Scientist: The target is a DUF4911 domain-containing protein from Bacteroidota, and the chain shown may be only one domain of it. The binder is an antibody Fv, whose heavy and light variable domains I'll call HC and LC. Residues are numbered straight along each chain, not by an antibody scheme.

Target sequence: MRLIEFKAVDKYENEYLIFINPEHIESIYTVTNKSRIAISLVSGNPVEVKHTLEEVMKKLSINVESTDYKRTDKEH
Starting design, HC then LC: VH: EVQLVESGGGLVQPGRSLTLSCGASGFIVNNNSMHWVRQAPGKGLEWVSGIKHGSNSRGYADSVKGRFIISRDNAKNSLYLHMRSLTAEDTALYYCAKIHLSLEVIIFRLYYWGQGTLVTVSS VL: QSVLTQPPSVSAAPGQKVAISCSGSTSTIGGRHVSWYQQFPGTAPKLLLYDNNRRPSGIPDRFSGSKSGTSATLGITGLQTGDEAVYFCSTRITPPARYLFGGGTKLTVL

The two are predicted to dock like this:
């Protein structure tokens, strides 16, 4: 088991370090109305991190070039 | 747009081998978590096998372990299921499926599915 | 191997609501996020909910989910005849990633 370090932020905007088992990650999403990324874990509240989605993907060894092709906005 | 197209199904006798293919477009197979899920006629869904993004990590259901091999061909952007020692219990519609990877959300759930290819194992 | 348990069928009239249960164990539901799939005859499953209650784009909010202990529930309100389908619950086990499915619940809208 390898833990991955993330720079996280609490509800008061204070930074802290968190170490996450990547096998416990259920989803990763952009927080509504913000550029911040949240990591949803098997337990507990989602963790907001001070990384871009691309940086999170790199930490997880997911190539950005592997993202699904999104067609025009008519596919919404 | 992501598309998954399975092929290679058919009627085979027990004890024989068959290879299923899944042609993919709209993403790169090599760096996606890819899976096979089957559904026997009139029955539920059973996960069969999966291969992790960018790695050699593979998983198999107990019912197929030692008989089935999942693989991918990055040059053809395709996923395969090599099936040996088939029995009547392997009769099913076989789906290729993948997780959702976008620049807004990553969902580690089977989000995109093909149409399935039917395998019938019968004398 | 553990199987998630669902009722084989449920029914309700158009406009009403229905709940579909999914029972498992600590290792299959309690410590996992639950997802739900909808499958119409002759088509592939479609992801309806993930992370217990999150809807992918395009899924209306009359579909909702909850989890308590080792059980999860799919709720559907404002039932429409087009909701007739088989509904599967599912969880993800890692490593490596593999998926468990319930036996499916056939919803009839009468």
């Amino acid at each position: 088991m390898r833990l991955i370090e993330f720079k996280a932020v609490d509800k008061y905007e204070n930074e802290y370090l968190i170490f996450i088992n990547p096998e416990h990650i259920e989803s990763i999403y952009t927080v509504t109305n913000k550029s911040r990324i949240a990591i949803s874990l098997v337990s507990g509240n989602p963790v907001e991190v001070k990384h871009t989605l691309e940086e999170v993907m790199k930490k997880l060894s997911i190539n950005v070039e592997s993202t699904d092709y999104k067609r025009t906005d008519k596919e919404h | 747009e992501v598309q998954l197209v399975e092929s290679g199904g058919g009627l085979v006798q027990p004890g024989r081998s068959l290879t299923l293919s899944c042609g993919a477009s709209g993403f790169i197979v090599n760096n996606n978590s890819m899976h096979w899920v089957r559904q026997a006629p009139g029955k539920g869904l059973e996960w069969v096998s999966g291969i992790k993004h960018g790695s050699n990590s593979r998983g198999y259901a107990d019912s197929v372990k030692g008989r089935f091999i999942i693989s991918r061909d990055n040059a053809k952007n395709s996923l395969y299921l090599h099936m040996r020692s088939l029995t009547a219990e392997d009769t099913a519609l076989y789906y290729c499926a993948k997780i959702h990877l976008s620049l807004e959300v990553i969902i580690f759930r089977l989000y995109y599915w093909g149409q399935g290819t039917l395998v019938t194992v019968s004398s | 191997q553990s199987v998630l348990t669902q009722p084989p069928s449920v029914s309700a009239a158009p406009g009403q609501k229905v709940a579909i249960s999914c029972s498992g164990s600590t290792s299959t539901i309690g410590g996992r996020h639950v997802s739900w799939y909808q499958q119409f005859p002759g088509t592939a499953p479609k992801l309806l909910l993930y992370d217990n209650n999150r809807r992918p784009s395009g899924i209306p909010d009359r579909f909702s989910g909850s989890k308590s202990g080792t059980s999860a529930t799919l709720g559907i309100t404002g039932l429409q005849t087009g909701d007739e389908a088989v509904y599967f619950c599912s969880t993800r086990i890692t490593p490596p990633a593999r998926y468990l499915f319930g036996g499916g619940t056939k919803l009839t809208v009468l």

Where on the target does the binder sit?

Colleague: On a strand running from Glu26 to Thr30, its neighbour at Ser40 and Leu41, and helix and loop residues between Leu53 and Lys70. The surface is mixed: Ile28, Met57, Ile62 and Val64 offer greasy patches, while Glu23, Glu26, Glu65 and Asp68 bring negative charge. HC CDR3 lies along the strand, pairing backbone to backbone at Ile28 and Thr30. All of this, the binding verdicts included, comes from structure prediction; nothing has been measured.

Scientist: Start in HC CDR3, with leucine 103 to glutamate and arginine 109 to serine together. Which is predicted to bind more strongly, this variant or the working design?

Colleague: The working design, by a large predicted margin, so it stays as it is. Leu103 packs on the target's Val64, and Arg109 forms a salt bridge with Glu26. Neither replacement is placed confidently, so their new contacts can't be read. A likely reason is that glutamate puts charge against a greasy neighbour while serine is too short and neutral to keep the salt bridge, but the pair doesn't show which mutation matters more.

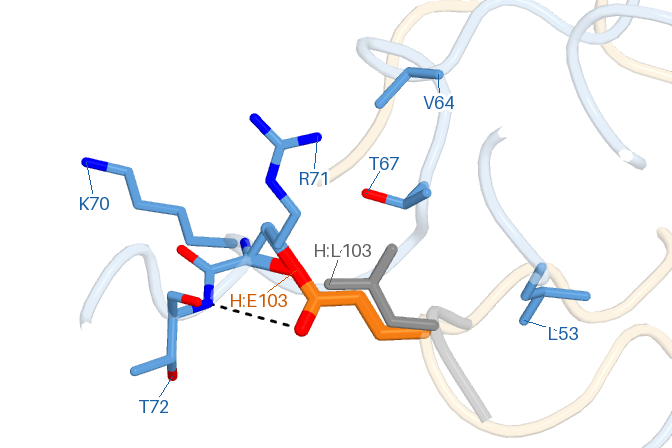
Close-up of HC leucine 103 to glutamate, with the old side chain in gray, the new one in orange and target residues including Leu53, Val64 and Thr67 in blue. Throughout, dashed lines are the polar contacts of just the one model drawn; a bond that most other predictions lack is treated as absent in the text.

Scientist: What's the predicted verdict on HC asparagine 31 to aspartate, in CDR1, with serine 102 to isoleucine, in CDR3?

Colleague: Unfavourable, with far weaker binding expected; neither mutation is kept. Asn31 packs on the target's Asn63 and hydrogen-bonds to Ser66, while Ser102 only grazes Leu53. Again, neither new side chain has a trustworthy position. Aspartate brings a negative charge to a spot where a neutral polar group was working, and that may be the problem, though isoleucine 102 could share the blame.

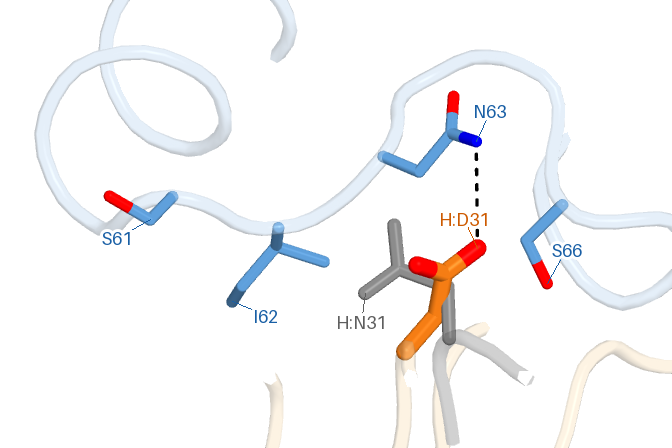
Close-up of HC asparagine 31 to aspartate, with the target's Ser61, Ile62, Asn63 and Ser66 drawn.

Scientist: Now a single mutation, HC valine 105 to tryptophan, in CDR3. Tighter, looser or the same?

Colleague: Looser, the predictions say, so valine stays. Val105 packs on the target's Tyr29, and so does tryptophan. The variant even gains contacts elsewhere: the backbone of HC Asn30 hydrogen-bonds to Ser66, and HC Leu103 packs on Glu54. The contact list therefore doesn't explain the loss. Tryptophan's much greater bulk may fit poorly here, but that is a guess.

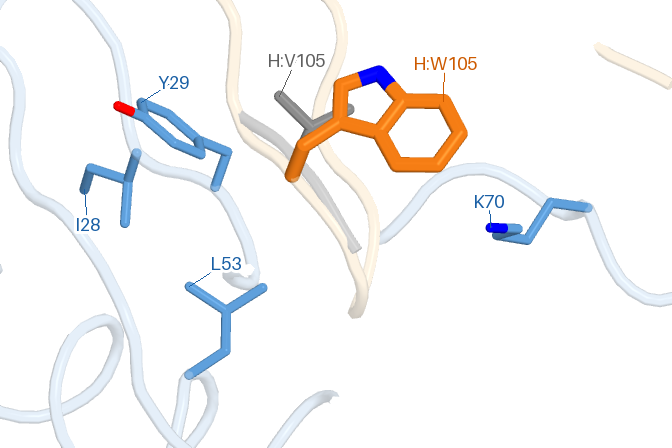
Close-up of HC valine 105 to tryptophan, with the target's Ile28, Tyr29, Leu53 and Lys70 drawn.

Scientist: Take HC glycine 26 to tryptophan, at the start of CDR1. How does it rank against the working design?

Colleague: Neither is predicted to be stronger; they look equivalent, and the working design is left alone. Gly26 just brushes Thr67 and Asp68, whereas tryptophan packs on Arg71. LC Arg54 also gains a hydrogen bond to Tyr29, but HC Glu104 loses a backbone-to-backbone hydrogen bond with Thr30. Those gains and losses may roughly cancel.

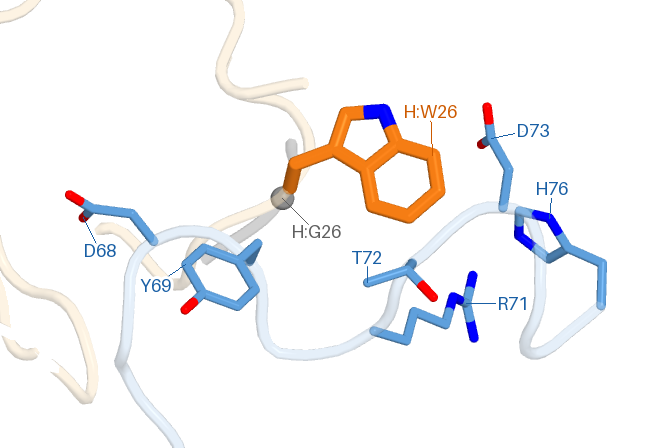
Close-up of HC glycine 26 to tryptophan, with target residues including Asp68, Tyr69 and Arg71 drawn.

Scientist: What about HC lysine 98 to leucine, in CDR3, with LC glycine 31 to serine, in CDR1?

Colleague: Unfavourable: weaker binding is predicted, and both mutations are dropped. Lys98 makes a salt bridge with the target's Asp68, and Leu98 finds no steady contact to replace it. LC residue 31 grazes Val42 whether it is glycine or serine. HC Ile106 gains packing on Leu53. Losing the positive charge opposite Asp68 is the likelier cause, though the variant doesn't test it alone.

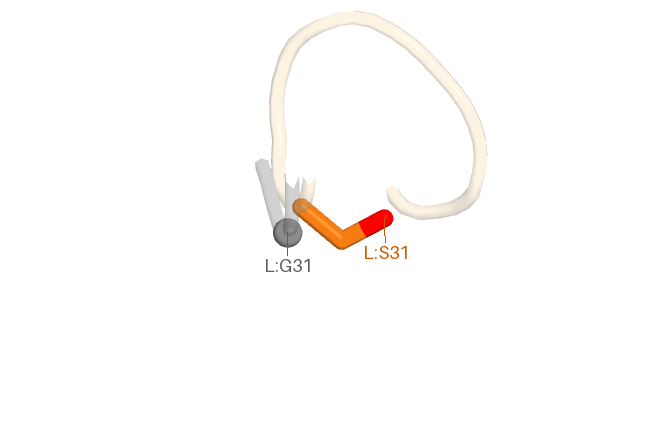
Close-up of LC glycine 31 to serine, where no target residue is close enough to be drawn.

Scientist: Two more in HC CDR3: serine 102 to threonine and valine 105 to isoleucine. Tighter, looser or the same?

Colleague: Tighter, by prediction, so both mutations join the working design. Thr102 lightly touches Leu53, Met57, Thr67 and Asp68, where serine grazed only Leu53. Ile105 keeps the packing on Tyr29, and HC His100 gains a hydrogen bond to Asp68. Both mutations add a little hydrocarbon, which may fill the contact better without much added bulk. Their separate shares are unknown.

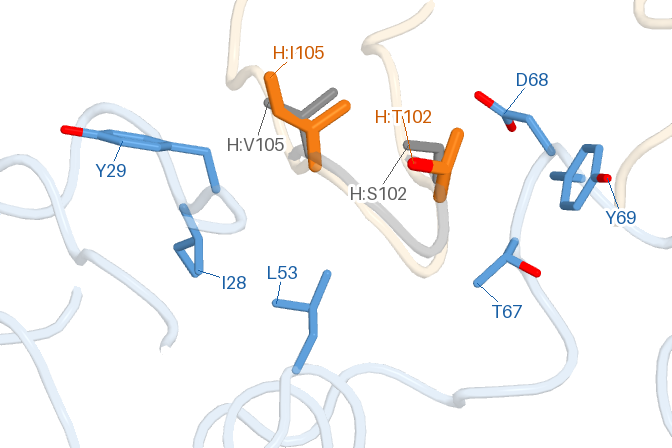
Close-up of HC serine 102 to threonine and valine 105 to isoleucine, with target residues including Tyr29, Leu53 and Asp68 drawn.

Scientist: Next is LC threonine 28 to asparagine, in CDR1. Which ranks higher for predicted binding?

Colleague: The variant appears stronger, and Asn28 is carried forward. Oddly, residue 28 has no steady contact with the target before or after. The changes are elsewhere: LC Arg32 now hydrogen-bonds to the backbone of Glu23 and packs on Val42, while LC Arg92 loses its hydrogen bond to the backbone of Ile25. HC Phe108 shifts its packing from Glu26 to Ser27 and loses a backbone pairing with Glu26. That mixture doesn't clearly explain the improvement.

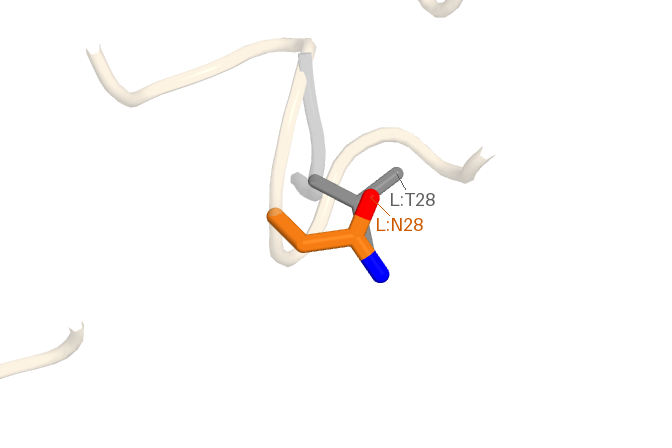
Close-up of LC threonine 28 to asparagine, where no target residue is close enough to be drawn.

Scientist: And the verdict on HC arginine 109 to lysine with tyrosine 112 to phenylalanine, both in CDR3?

Colleague: Favourable: binding is predicted to improve, and both are kept. Lys109 holds the salt bridge with the target's Glu26 and adds a hydrogen bond to that residue's backbone. Tyr112 had packed on Asp68 and hydrogen-bonded to it; Phe112, without the hydroxyl, only grazes it. The gain at Glu26 may outweigh the loss at Asp68, but the two mutations were not separated.

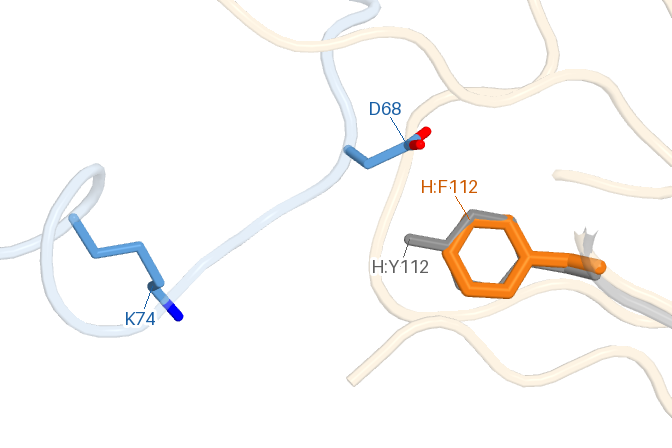
Close-up of HC tyrosine 112 to phenylalanine, with the target's Asp68 and Lys74 drawn.

Scientist: Back to HC 105, now isoleucine 105 to tyrosine. Tighter, looser or the same?

Colleague: Looser, according to the predictions, so Ile105 remains. Tyrosine still packs on the target's Tyr29, and HC His100 now packs on Asp68, but LC Thr94 loses a hydrogen bond to Glu23. As with tryptophan, a large aromatic ring keeps the Tyr29 contact and still ranks lower. Size is a plausible reason.

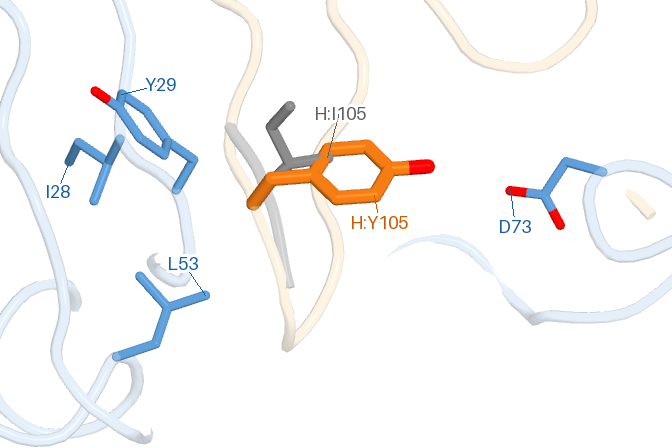
Close-up of HC isoleucine 105 to tyrosine, with the target's Ile28, Tyr29, Leu53 and Asp73 drawn.

Scientist: Consider HC glycine 26 to isoleucine together with threonine 102 to histidine. Does this variant outrank the working design?

Colleague: No, the working design is predicted to bind more strongly and is unchanged. In it, the backbone of Gly26 pairs with that of the target's Tyr69; Ile26 loses this and merely brushes Thr67 and Asp68. His102 packs on Tyr69, and HC Phe112 packs on Asp68. Against that, HC Ile28 lets go of Glu65, and HC Leu101 loses its packing on Ser66 and Thr67. The bulkier side chains may disturb neighbouring contacts, though which one does so is unclear.

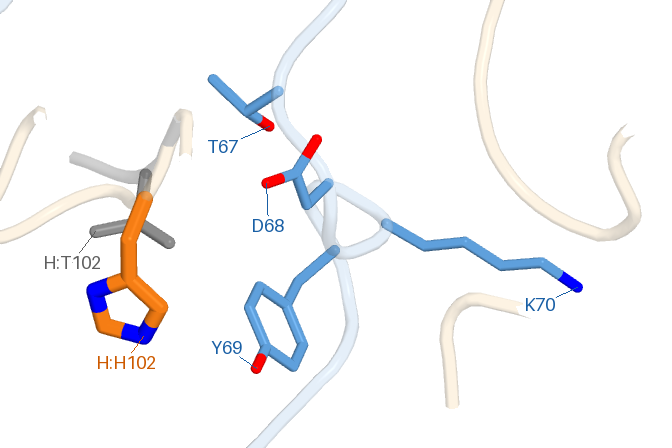
Close-up of HC threonine 102 to histidine, with the target's Thr67, Asp68, Tyr69 and Lys70 drawn.

Scientist: What's the verdict on LC arginine 54 to lysine, in CDR2?

Colleague: Neutral: predicted binding is about the same, and arginine stays. Arg54 packs on the target's Tyr29; Lys54 only skims Ser27, Tyr29 and Ser40, and LC Tyr50 loses its packing on Ser27. The positive charge is preserved, and this contact may simply contribute little.

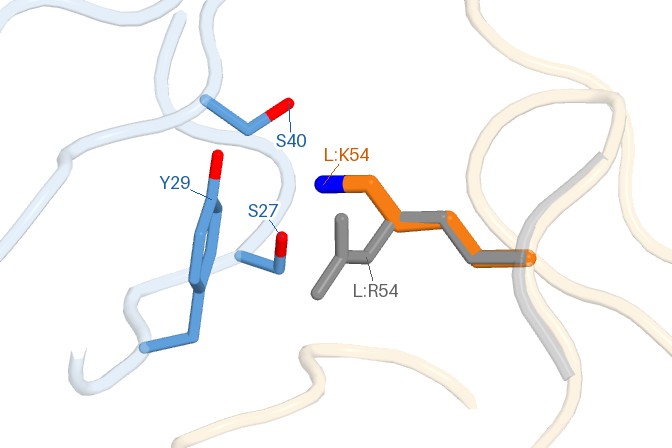
Close-up of LC arginine 54 to lysine, with the target's Ser27, Tyr29 and Ser40 drawn.

Scientist: In HC CDR1, try phenylalanine 27 to leucine with asparagine 32 to arginine. Tighter, looser or the same?

Colleague: Much looser, by prediction, and neither is adopted. Asn32 hydrogen-bonds to the backbone of the target's Ser66. Arg32 keeps that and adds hydrogen bonds to the backbone of Asn63 and the side chain of Ser66, while Leu27 packs on Asp68. Yet the Gly26 pairing with Tyr69 and the Ile28 packing on Glu65 both disappear. Arginine's size and charge may displace the loop, but leucine 27 is an equal suspect.

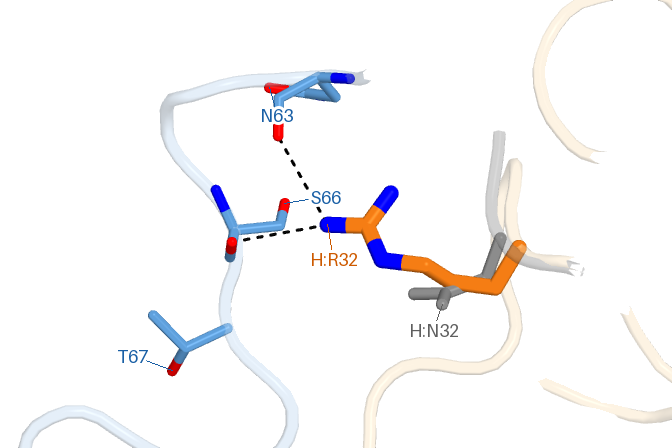
Close-up of HC asparagine 32 to arginine, with the target's Asn63, Ser66 and Thr67 drawn.

Scientist: The same position again: HC asparagine 32 to histidine, with lysine 109 to arginine. How does that rank?

Colleague: The working design is predicted to be far stronger, so Asn32 and Lys109 stay. His32 has no steady contact, losing the hydrogen bond to the backbone of Ser66. Arg109 keeps the salt bridge with Glu26 but not the hydrogen bond to its backbone. The Gly26 pairing with Tyr69, the Asn30 backbone hydrogen bond to Ser66 and Leu101's packing on Ser66 go too. Most losses lie around CDR1, which hints at histidine without proving it.

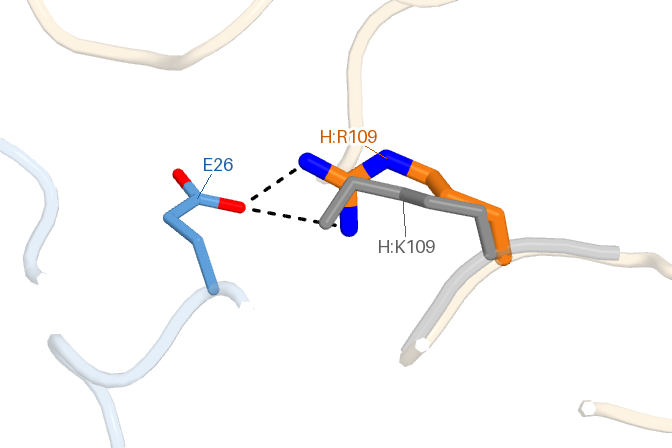
Close-up of HC lysine 109 to arginine, with the target's Glu26 drawn.

Scientist: What's the verdict on HC leucine 103 to arginine with LC aspartate 51 to isoleucine, in CDR2?

Colleague: Unfavourable, with far weaker binding predicted; both are rejected. Leu103 now packs on the target's Glu54 and Thr67, and Arg103 keeps only Thr67. LC Asp51 sits near Glu26, a like charge, but hydrogen-bonds to Ser27 and Ser40; Ile51 packs on Glu26 instead. LC Arg92 gains a salt bridge with Glu26, while HC Ile28, Asn30 and Asn32 lose their contacts with Glu65 and Ser66. Isoleucine cannot replace aspartate's side-chain hydrogen bonds, which may be part of the cost.

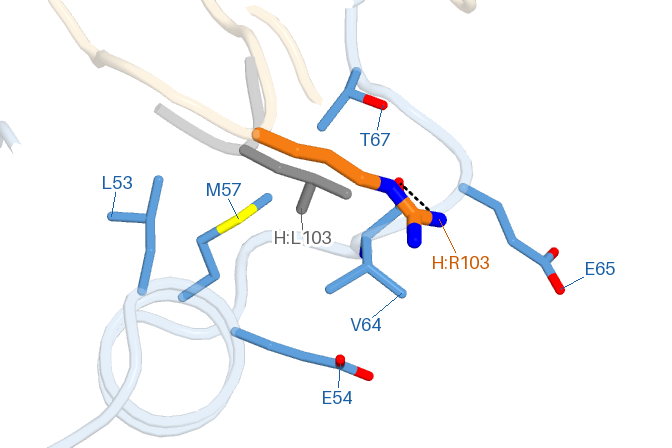
Close-up of HC leucine 103 to arginine, with target residues including Leu53, Glu54 and Thr67 drawn.

Scientist: Now HC histidine 100 to leucine, in CDR3, with LC arginine 32 to tyrosine, in CDR1. Tighter, looser or the same?

Colleague: Tighter, the predictions say, and both mutations are carried forward. His100 loses its hydrogen bond to the target's Asp68, which Leu100 only grazes. Tyr32 keeps the packing on Val42 but gives up arginine's hydrogen bond to the backbone of Glu23, and LC Thr94 loses one to Glu23 as well. The contacts alone don't account for the gain; tyrosine's ring may suit greasy Val42 better.

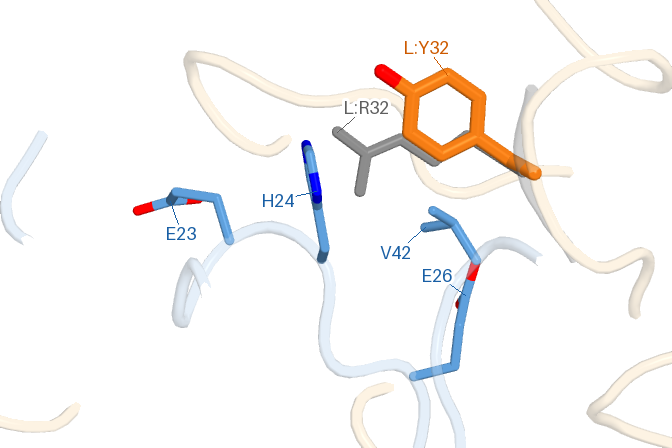
Close-up of LC arginine 32 to tyrosine, with the target's Glu23, His24, Glu26 and Val42 drawn.

Scientist: So where does the working design end up?

Colleague: That last variant is the best overall, and it is predicted to bind far more strongly than the start. It carries HC leucine 100, threonine 102, isoleucine 105, lysine 109 and phenylalanine 112, plus LC asparagine 28 and tyrosine 32.

Final design, HC then LC: VH: EVQLVESGGGLVQPGRSLTLSCGASGFIVNNNSMHWVRQAPGKGLEWVSGIKHGSNSRGYADSVKGRFIISRDNAKNSLYLHMRSLTAEDTALYYCAKILLTLEIIIFKLYFWGQGTLVTVSS VL: QSVLTQPPSVSAAPGQKVAISCSGSTSNIGGYHVSWYQQFPGTAPKLLLYDNNRRPSGIPDRFSGSKSGTSATLGITGLQTGDEAVYFCSTRITPPARYLFGGGTKLTVL

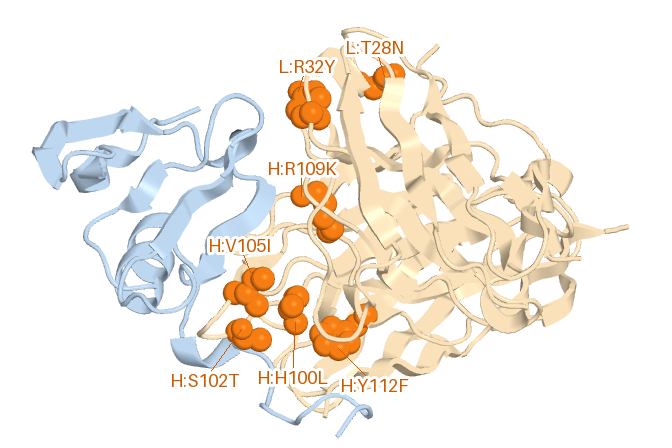
The whole final complex, with the target in pale blue, the binder in pale orange and the side chains that differ from the start as orange spheres.

Scientist: What does this target want from a binder?

Colleague: The predictions favour an HC CDR3 that pairs with the strand at Glu26, Ile28 and Thr30 and fills the greasy spots beside it. At HC 105, facing Tyr29, they favour a compact aliphatic side chain; tryptophan and tyrosine each rank lower as single mutations. HC 103 seems to want leucine, since glutamate and arginine both appear in much weaker variants, though each had a partner.

Positive charge is favoured where the target is negative: lysine at HC 98 for Asp68, and lysine at HC 109 for Glu26. Arginine also makes that second salt bridge, so the preference for lysine is tentative. In HC CDR1, asparagines 31 and 32 look worth keeping for their hydrogen bonds around Ser61 and Ser66; every variant that changed one fell far behind, always with a second mutation present. On LC, aspartate 51 is best left to bond with Ser27 and Ser40, again with that caveat, while tyrosine 32 appears to suit Val42.

Avoid large aromatics at HC 105, charge at HC 103, and casual changes to HC CDR1, although glycine 26 tolerates tryptophan in the predictions. And don't judge by contact counts alone: LC asparagine 28 touches nothing steadily, yet is predicted to help.